Designing a minibinder against an Asp23 family protein

An arginine stands out on a helix of this target, a Streptosporangiaceae protein of the Asp23 family, beside a strand edge and a patch of hydrophobic side chains. All structures and changes in binding described here come from computation, not measurement.

Target sequence: MTPAGSNPETAAGTDTGPDLGAGVIAERVRGCPGVAKLSGGPFGTVATYLPGDRLTGVSVDERAVEIAIVATLDRPLPEIADEVRRAVADLVGERRVNVRIDDIMERS

Starting binder, 64 residues: HKKYKLKDPLIINLKLTEKKLEKYYDLIFPVSPGDVVEEKIEKDKDGNIILILIIRRYEEVEEN

A model of the two together, with the target as the first chain:
Amino acid sequence: MTPAGSNPETAAGTDTGPDLGAGVIAERVRGCPGVAKLSGGPFGTVATYLPGDRLTGVSVDERAVEIAIVATLDRPLPEIADEVRRAVADLVGERRVNVRIDDIMERS
Amino acid sequence: HKKYKLKDPLIINLKLTEKKLEKYYDLIFPVSPGDVVEEKIEKDKDGNIILILIIRRYEEVEEN
Repeated sequence: MTPAGSNPETAAGTDTGPDLGAGVIAERVRGCPGVAKLSGGPFGTVATYLPGDRLTGVSVDERAVEIAIVATLDRPLPEIADEVRRAVADLVGERRVNVRIDDIMERS
Repeated sequence: HKKYKLKDPLIINLKLTEKKLEKYYDLIFPVSPGDVVEEKIEKDKDGNIILILIIRRYEEVEEN
């Protein structure tokens, strides 16, 4: 079978995509007080793929940014989601921000 | 005419014991006036709660 016809070979510095923001978005989300860690979602589908690595919990495209987290249970979940949205607002621009909470973790 | 649009959703998808749900109910379900909440709550055969919430808020938008 021939591994033909993939787009990875076109990343020669003429990238028109905004995927450079996914790592920064993830770092900002991890800094939010109500976020215990990033989550890949129930099927591991929320991720950004990097050279030699996989960034779990953030998926970025032209229309939307999807962020999946494990939340702490010391604050109301909607407040945590709002903080996540605010933390990334300058990075996402006009795109929709979808927040998912796929697990909870008690603080100890 | 004023119009309202739903903001982007918060999706909560959890599996937890009844005891944990009861203990943390107000943190999981702190619904505000004007929130649109779709919810599905089921029990599995082990007695765990399977909870799905989709929470959206309306915000006012103007046309023209």

The binder's first strand pairs with the target strand at V99 and I101 and passes that arginine, R85. A binder helix lies along the target's L73 to L77 and reaches E106. Each trial alters the parent sequence, the best design so far. Substituted residues always belong to the binder, and the residues they touch to the target.

1. What comes of L10->I with L16->S? L10 rests against P78, A81, V99 and I101, while L16 only grazes I104. The pair is predicted to weaken binding greatly, and no reliable complex emerges. Isoleucine branches closer to the backbone and may fit this patch poorly, though serine could also disturb the binder's fold.

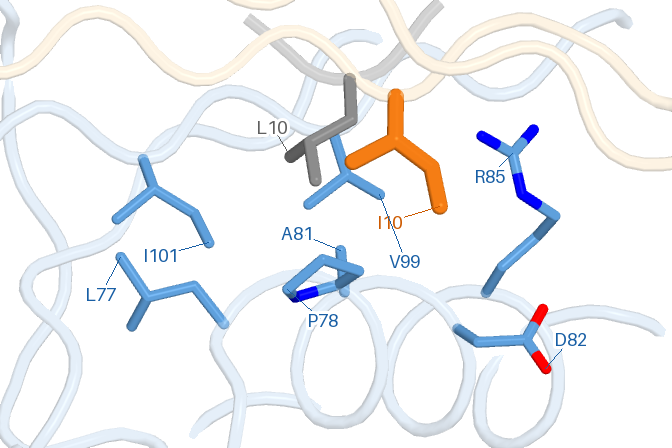
L10->I near target P78, A81, V99 and I101, with the old side chain gray, the new one orange and target residues blue. These views use one predicted model apiece and draw its polar contacts as dashes; the discussion ignores those that don't recur across predictions.

2. How do L10->N and Y24->L fare? L10 occupies the hydrophobic patch, and Y24 touches L73 and E106, hydrogen bonding to the latter. The predicted effect is strongly negative, with no dependable pose. Asparagine brings a polar amide to a nonpolar site and leucine lacks tyrosine's hydroxyl, so either could be responsible.

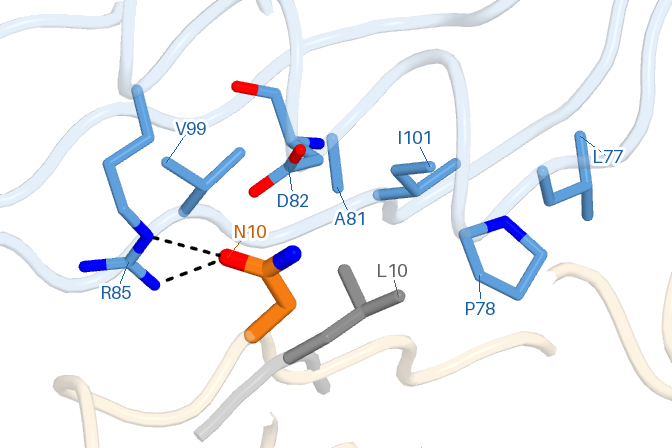
L10->N among target P78, A81, V99 and I101.

3. What about K20->Y and L27->W? K20 touches E106, while L27 lies along L73 to P76 and shares a backbone hydrogen bond with L77. These substitutions are expected to reduce affinity sharply. The binder cannot be placed with confidence, perhaps because tryptophan crowds the loop or because a positive charge near E106 is gone.

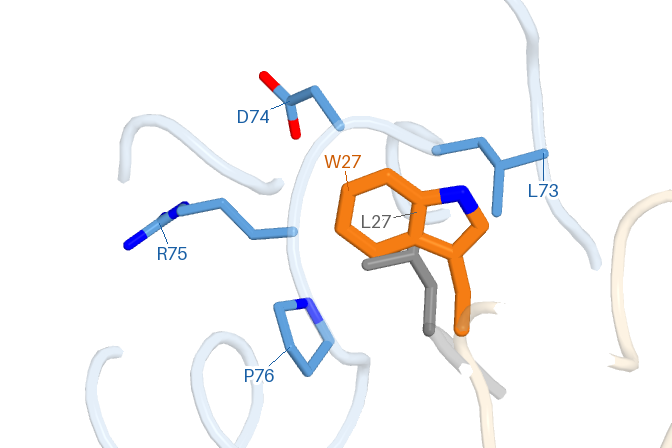
L27->W beside target L73, D74, R75 and P76.

4. What follows from P30->A and S32->K? In a binder loop, P30 touches P78, and S32 has no lasting target contact. The pair is predicted to be beneficial and becomes the parent sequence. A30 touches both P76 and P78, while K32 stays clear. Alanine may let the loop settle against the prolines, but its contribution cannot be separated from lysine's.

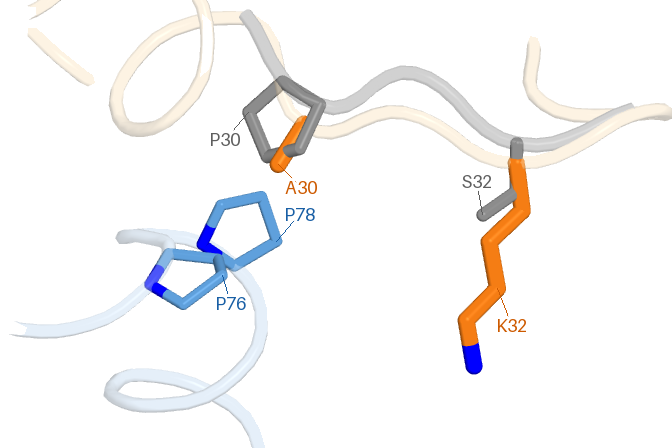
P30->A and S32->K, with target P76 and P78.

5. What do D8->G and L27->F do? D8 touches R96 and hydrogen bonds with R85 and the V97 backbone; L27 lines the target loop. The change is predicted to be neutral, so the parent sequence stays. G8 keeps only its backbone bond to R85, which binder K7 now also bonds. F27 retains leucine's contacts and adds D74. Both substitutions may be tolerated, or a gain may offset a loss.

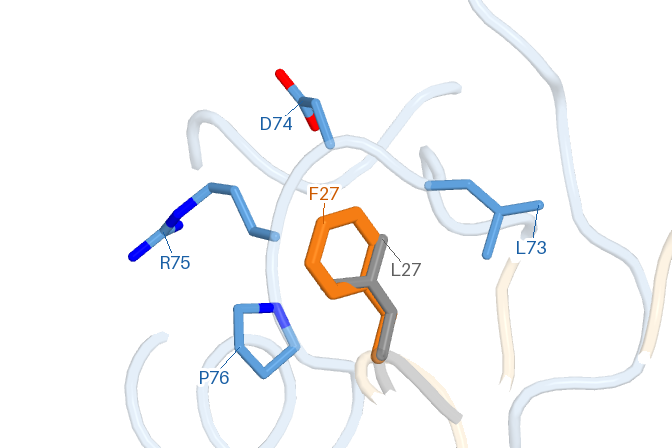
L27->F beside target L73, D74, R75 and P76.

6. How does the binder respond to N13->A and A30->Q? N13 pairs with I101 through its backbone, and A30 meets P76 and P78. Binding is predicted to weaken greatly, leaving no trustworthy pose. Alanine favors strands only weakly, and glutamine may be too large beside the prolines.

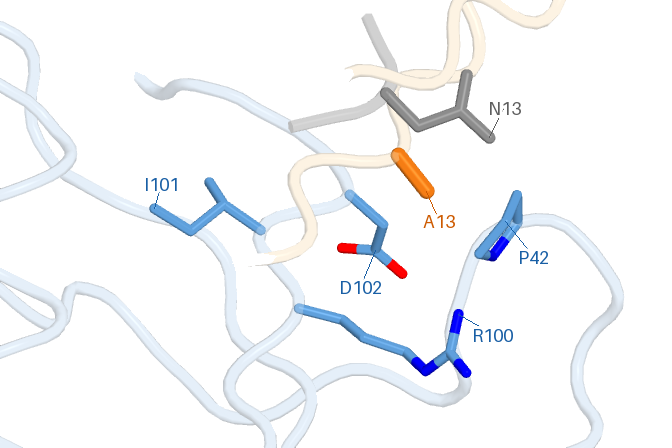
N13->A near target R100, I101 and D102.

7. What happens with N13->S and L27->V? N13 bonds to the I101 backbone, and L27 touches L73, R75 and P76 and bonds to L77. The pair is predicted to be highly deleterious, and no convincing complex forms. Valine is shorter than leucine and less suited to a helix, which may matter, although serine's part is unknown.

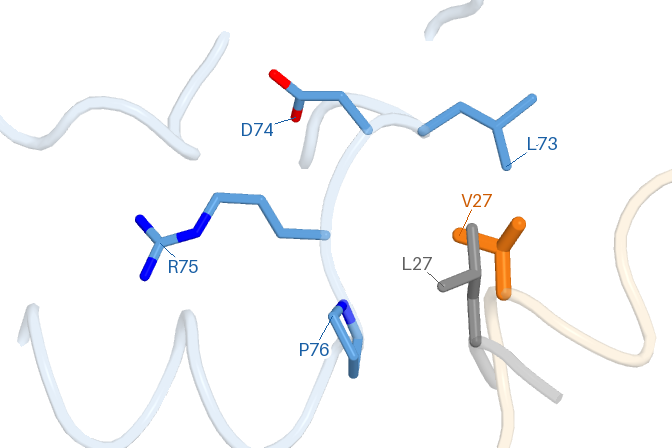
L27->V beside target L73, D74, R75 and P76.

8. What results from I11->Y and Y24->D? I11 pairs with the V99 and I101 backbone and leans on R100; Y24 touches L73 and E106. Affinity is expected to fall steeply, with no reliable placement. Aspartate could repel E106, and a ring at position 11 might crowd R100.

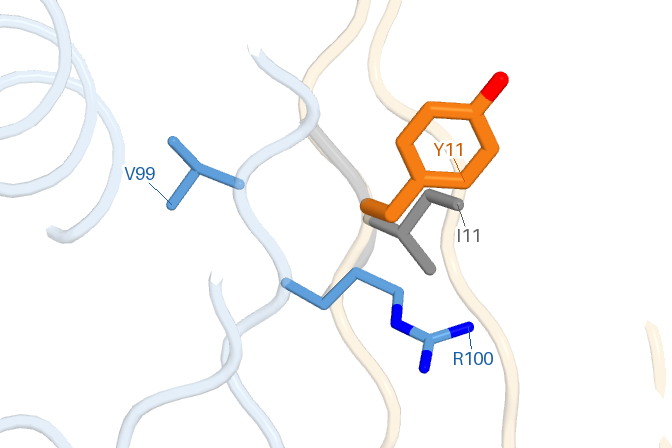
I11->Y near target V99 and R100.

9. Where do K7->Y and A30->M lead? K7 brushes D82, and A30 sits against P76 and P78. The predicted effect is negative. Y7 makes no steady contact, and M30 keeps P76 but loses P78. The longer side chain may fit the prolines less well, though losing a positive charge near D82 could contribute.

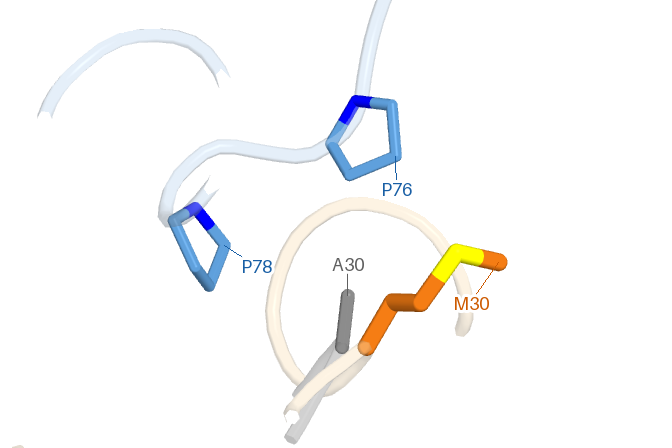
A30->M beside target P76 and P78.

10. What about Y24->I with L27->R? Y24 touches L73 and E106, and L27 follows the loop around R75 and P76. The pair is expected to reduce affinity severely and yields no dependable pose. Isoleucine cannot supply the hydrogen bond to E106, and arginine may be repelled by R75.

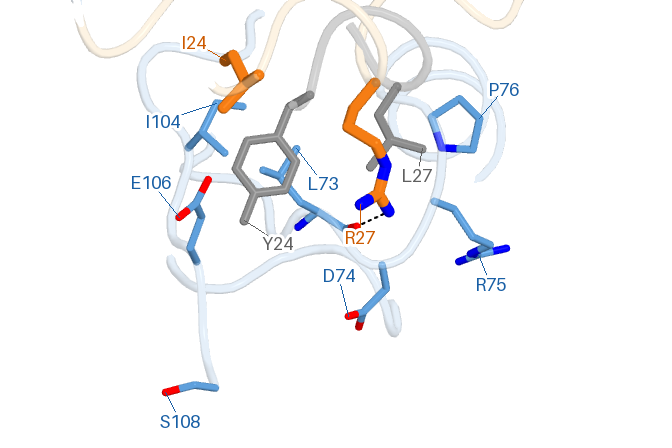
L27->R and Y24->I, with target L73 to P76, I104 and E106.

11. What comes of P9->E and N13->T? Both old residues hydrogen bond through their backbones, P9 to R85 and N13 to I101. The pair is predicted to strengthen binding greatly and becomes the parent sequence. Those bonds persist, and E9 adds a backbone bond to V99. Binder D8 leaves R96 and V97 and trades its backbone bond to R85 for a salt bridge, although it nears the like charge of D82, as binder R57 nears R85. Unlike proline, glutamate has a backbone NH to extend strand pairing, and threonine favors strands, so both may help.

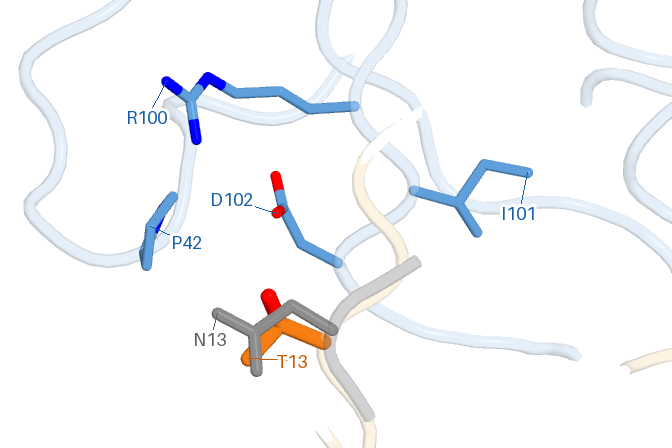
N13->T near target R100, I101 and D102.

12. How do K7->Q and D8->E fare? K7 now skims R96, and D8 forms its salt bridge with R85, close to D82. The change is predicted to be deleterious. Q7 and E8 keep the same contacts, binder K32 gains a salt bridge with D82, and binder R57 is no longer close to R85. These contacts do not explain the loss.

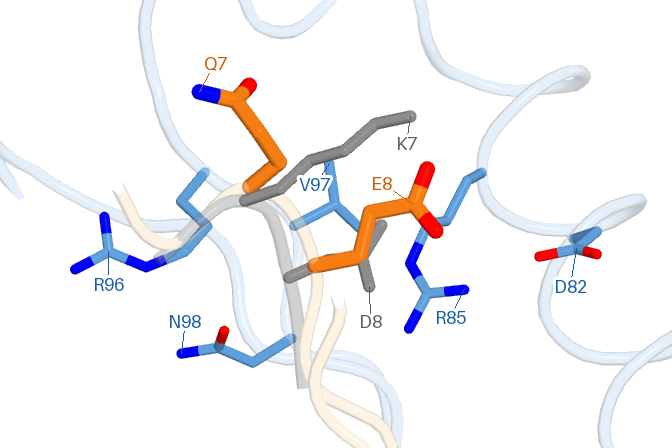
D8->E and K7->Q, with target D82, R85 and R96 to N98.

13. What do L14->Y and A30->E do? L14 lies against D103 and I104, and A30 against P76 and P78. Binding is predicted to weaken markedly, and no credible complex appears. Tyrosine may be too bulky, or glutamate too large and polar for the prolines.

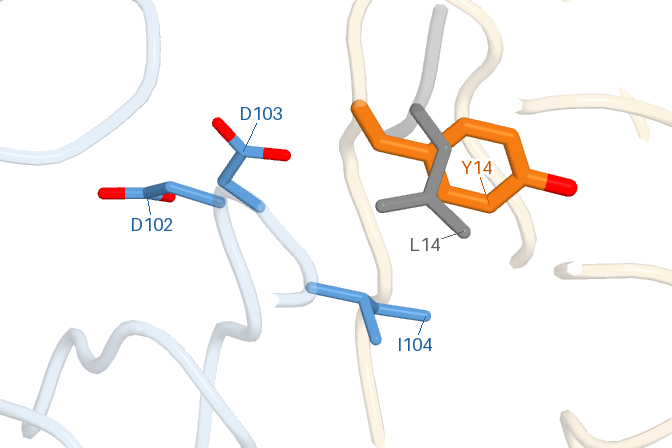
L14->Y near target D102, D103 and I104.

14. What follows from K5->E and L27->P? K5 has no steady target contact, while L27 touches R75 and P76 and bonds to L77. The predicted effect is strongly negative. Neither new residue holds a contact, binder E9 loses R85, and A30 loses P78. Binder T13 now touches target P42, and binder I55 touches P78. Proline probably distorts the helix, though the charge reversal may contribute.

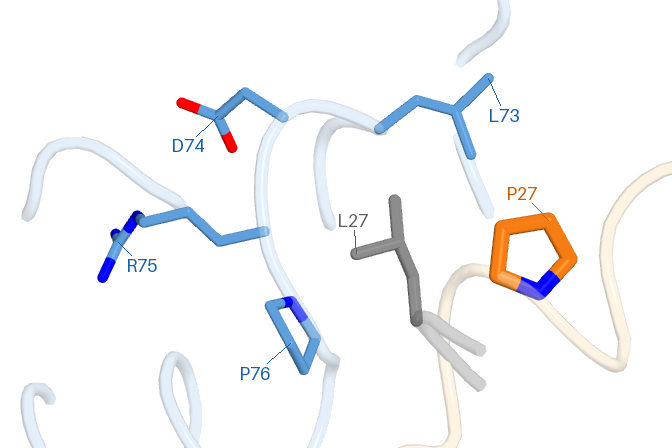
L27->P beside target L73, D74, R75 and P76.

15. What happens with E9->F and L14->I? The E9 backbone bonds to R85 and V99, and L14 touches D103 and I104. The pair is expected to reduce affinity. The binder shifts, putting F9 against R96 and I14 against L77 and I101. Binder T13 pairs with V99, I12 reaches A81, L10 exchanges P78 and V99 for R85, and D8 no longer rests on R85. The strand seems to slip into a less favorable register, and either substitution could drive this.

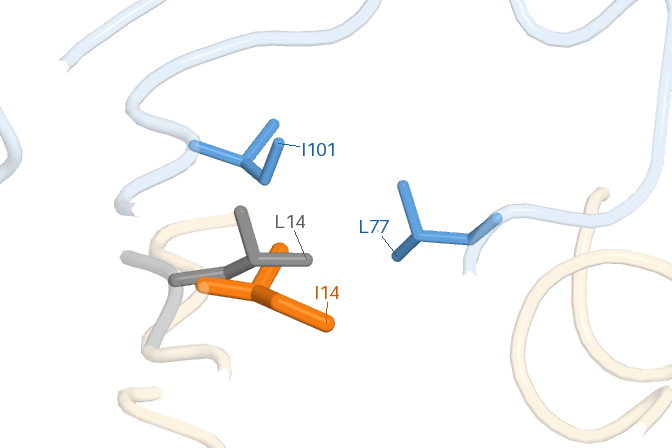
L14->I with target L77 and I101, the old binder laid onto the new pose.

16. What results from L14->E and K23->D? L14 contacts D103 and I104, and K23 grazes E106. The pair is predicted to be highly deleterious, with no reliable pose. Both substitutions place negative charge near acidic target residues, so repulsion is a plausible cause.

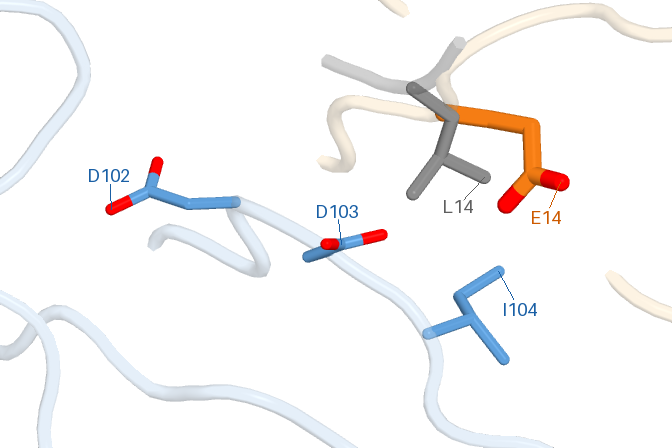
L14->E near target D102, D103 and I104.

The best design comes from trial 11 and carries P9->E, N13->T, P30->A and S32->K. It is predicted to bind far more strongly than the starting binder, with a confidently modelled interface.

Final binder: HKKYKLKDELIITLKLTEKKLEKYYDLIFAVKPGDVVEEKIEKDKDGNIILILIIRRYEEVEEN

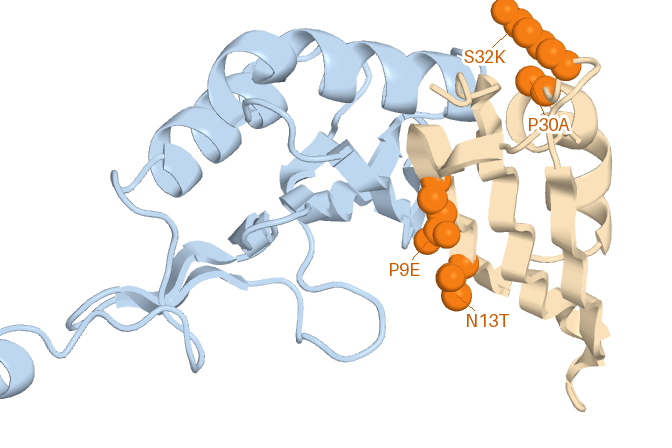
The final complex, with the target pale blue, the binder pale orange and side chains that differ from the start as orange spheres.

The predictions favor a binder strand whose positions 9, 11 and 13 pair with the target backbone at V99 and I101, with glutamate at 9 and threonine at 13 the best combination tried. Hydrophobic side chains carry the packing: L10 on P78, A81, V99 and I101, I12 on L77 and I101, and L14 on D103 and I104. Binder D8 and R57 form salt bridges with target R85 and D82, respectively.

On the helix, the predictions favor K20 and Y24 facing E106, leucine or possibly phenylalanine at 27, and I28 against L77. A small alanine at 30 suits P76 and P78. They disfavor acidic residues near D103 and E106, long side chains at 30, proline or arginine at 27, and the replacements tried for L10, L14 and Y24. Because every trial changes two residues, these preferences for individual positions remain inferences.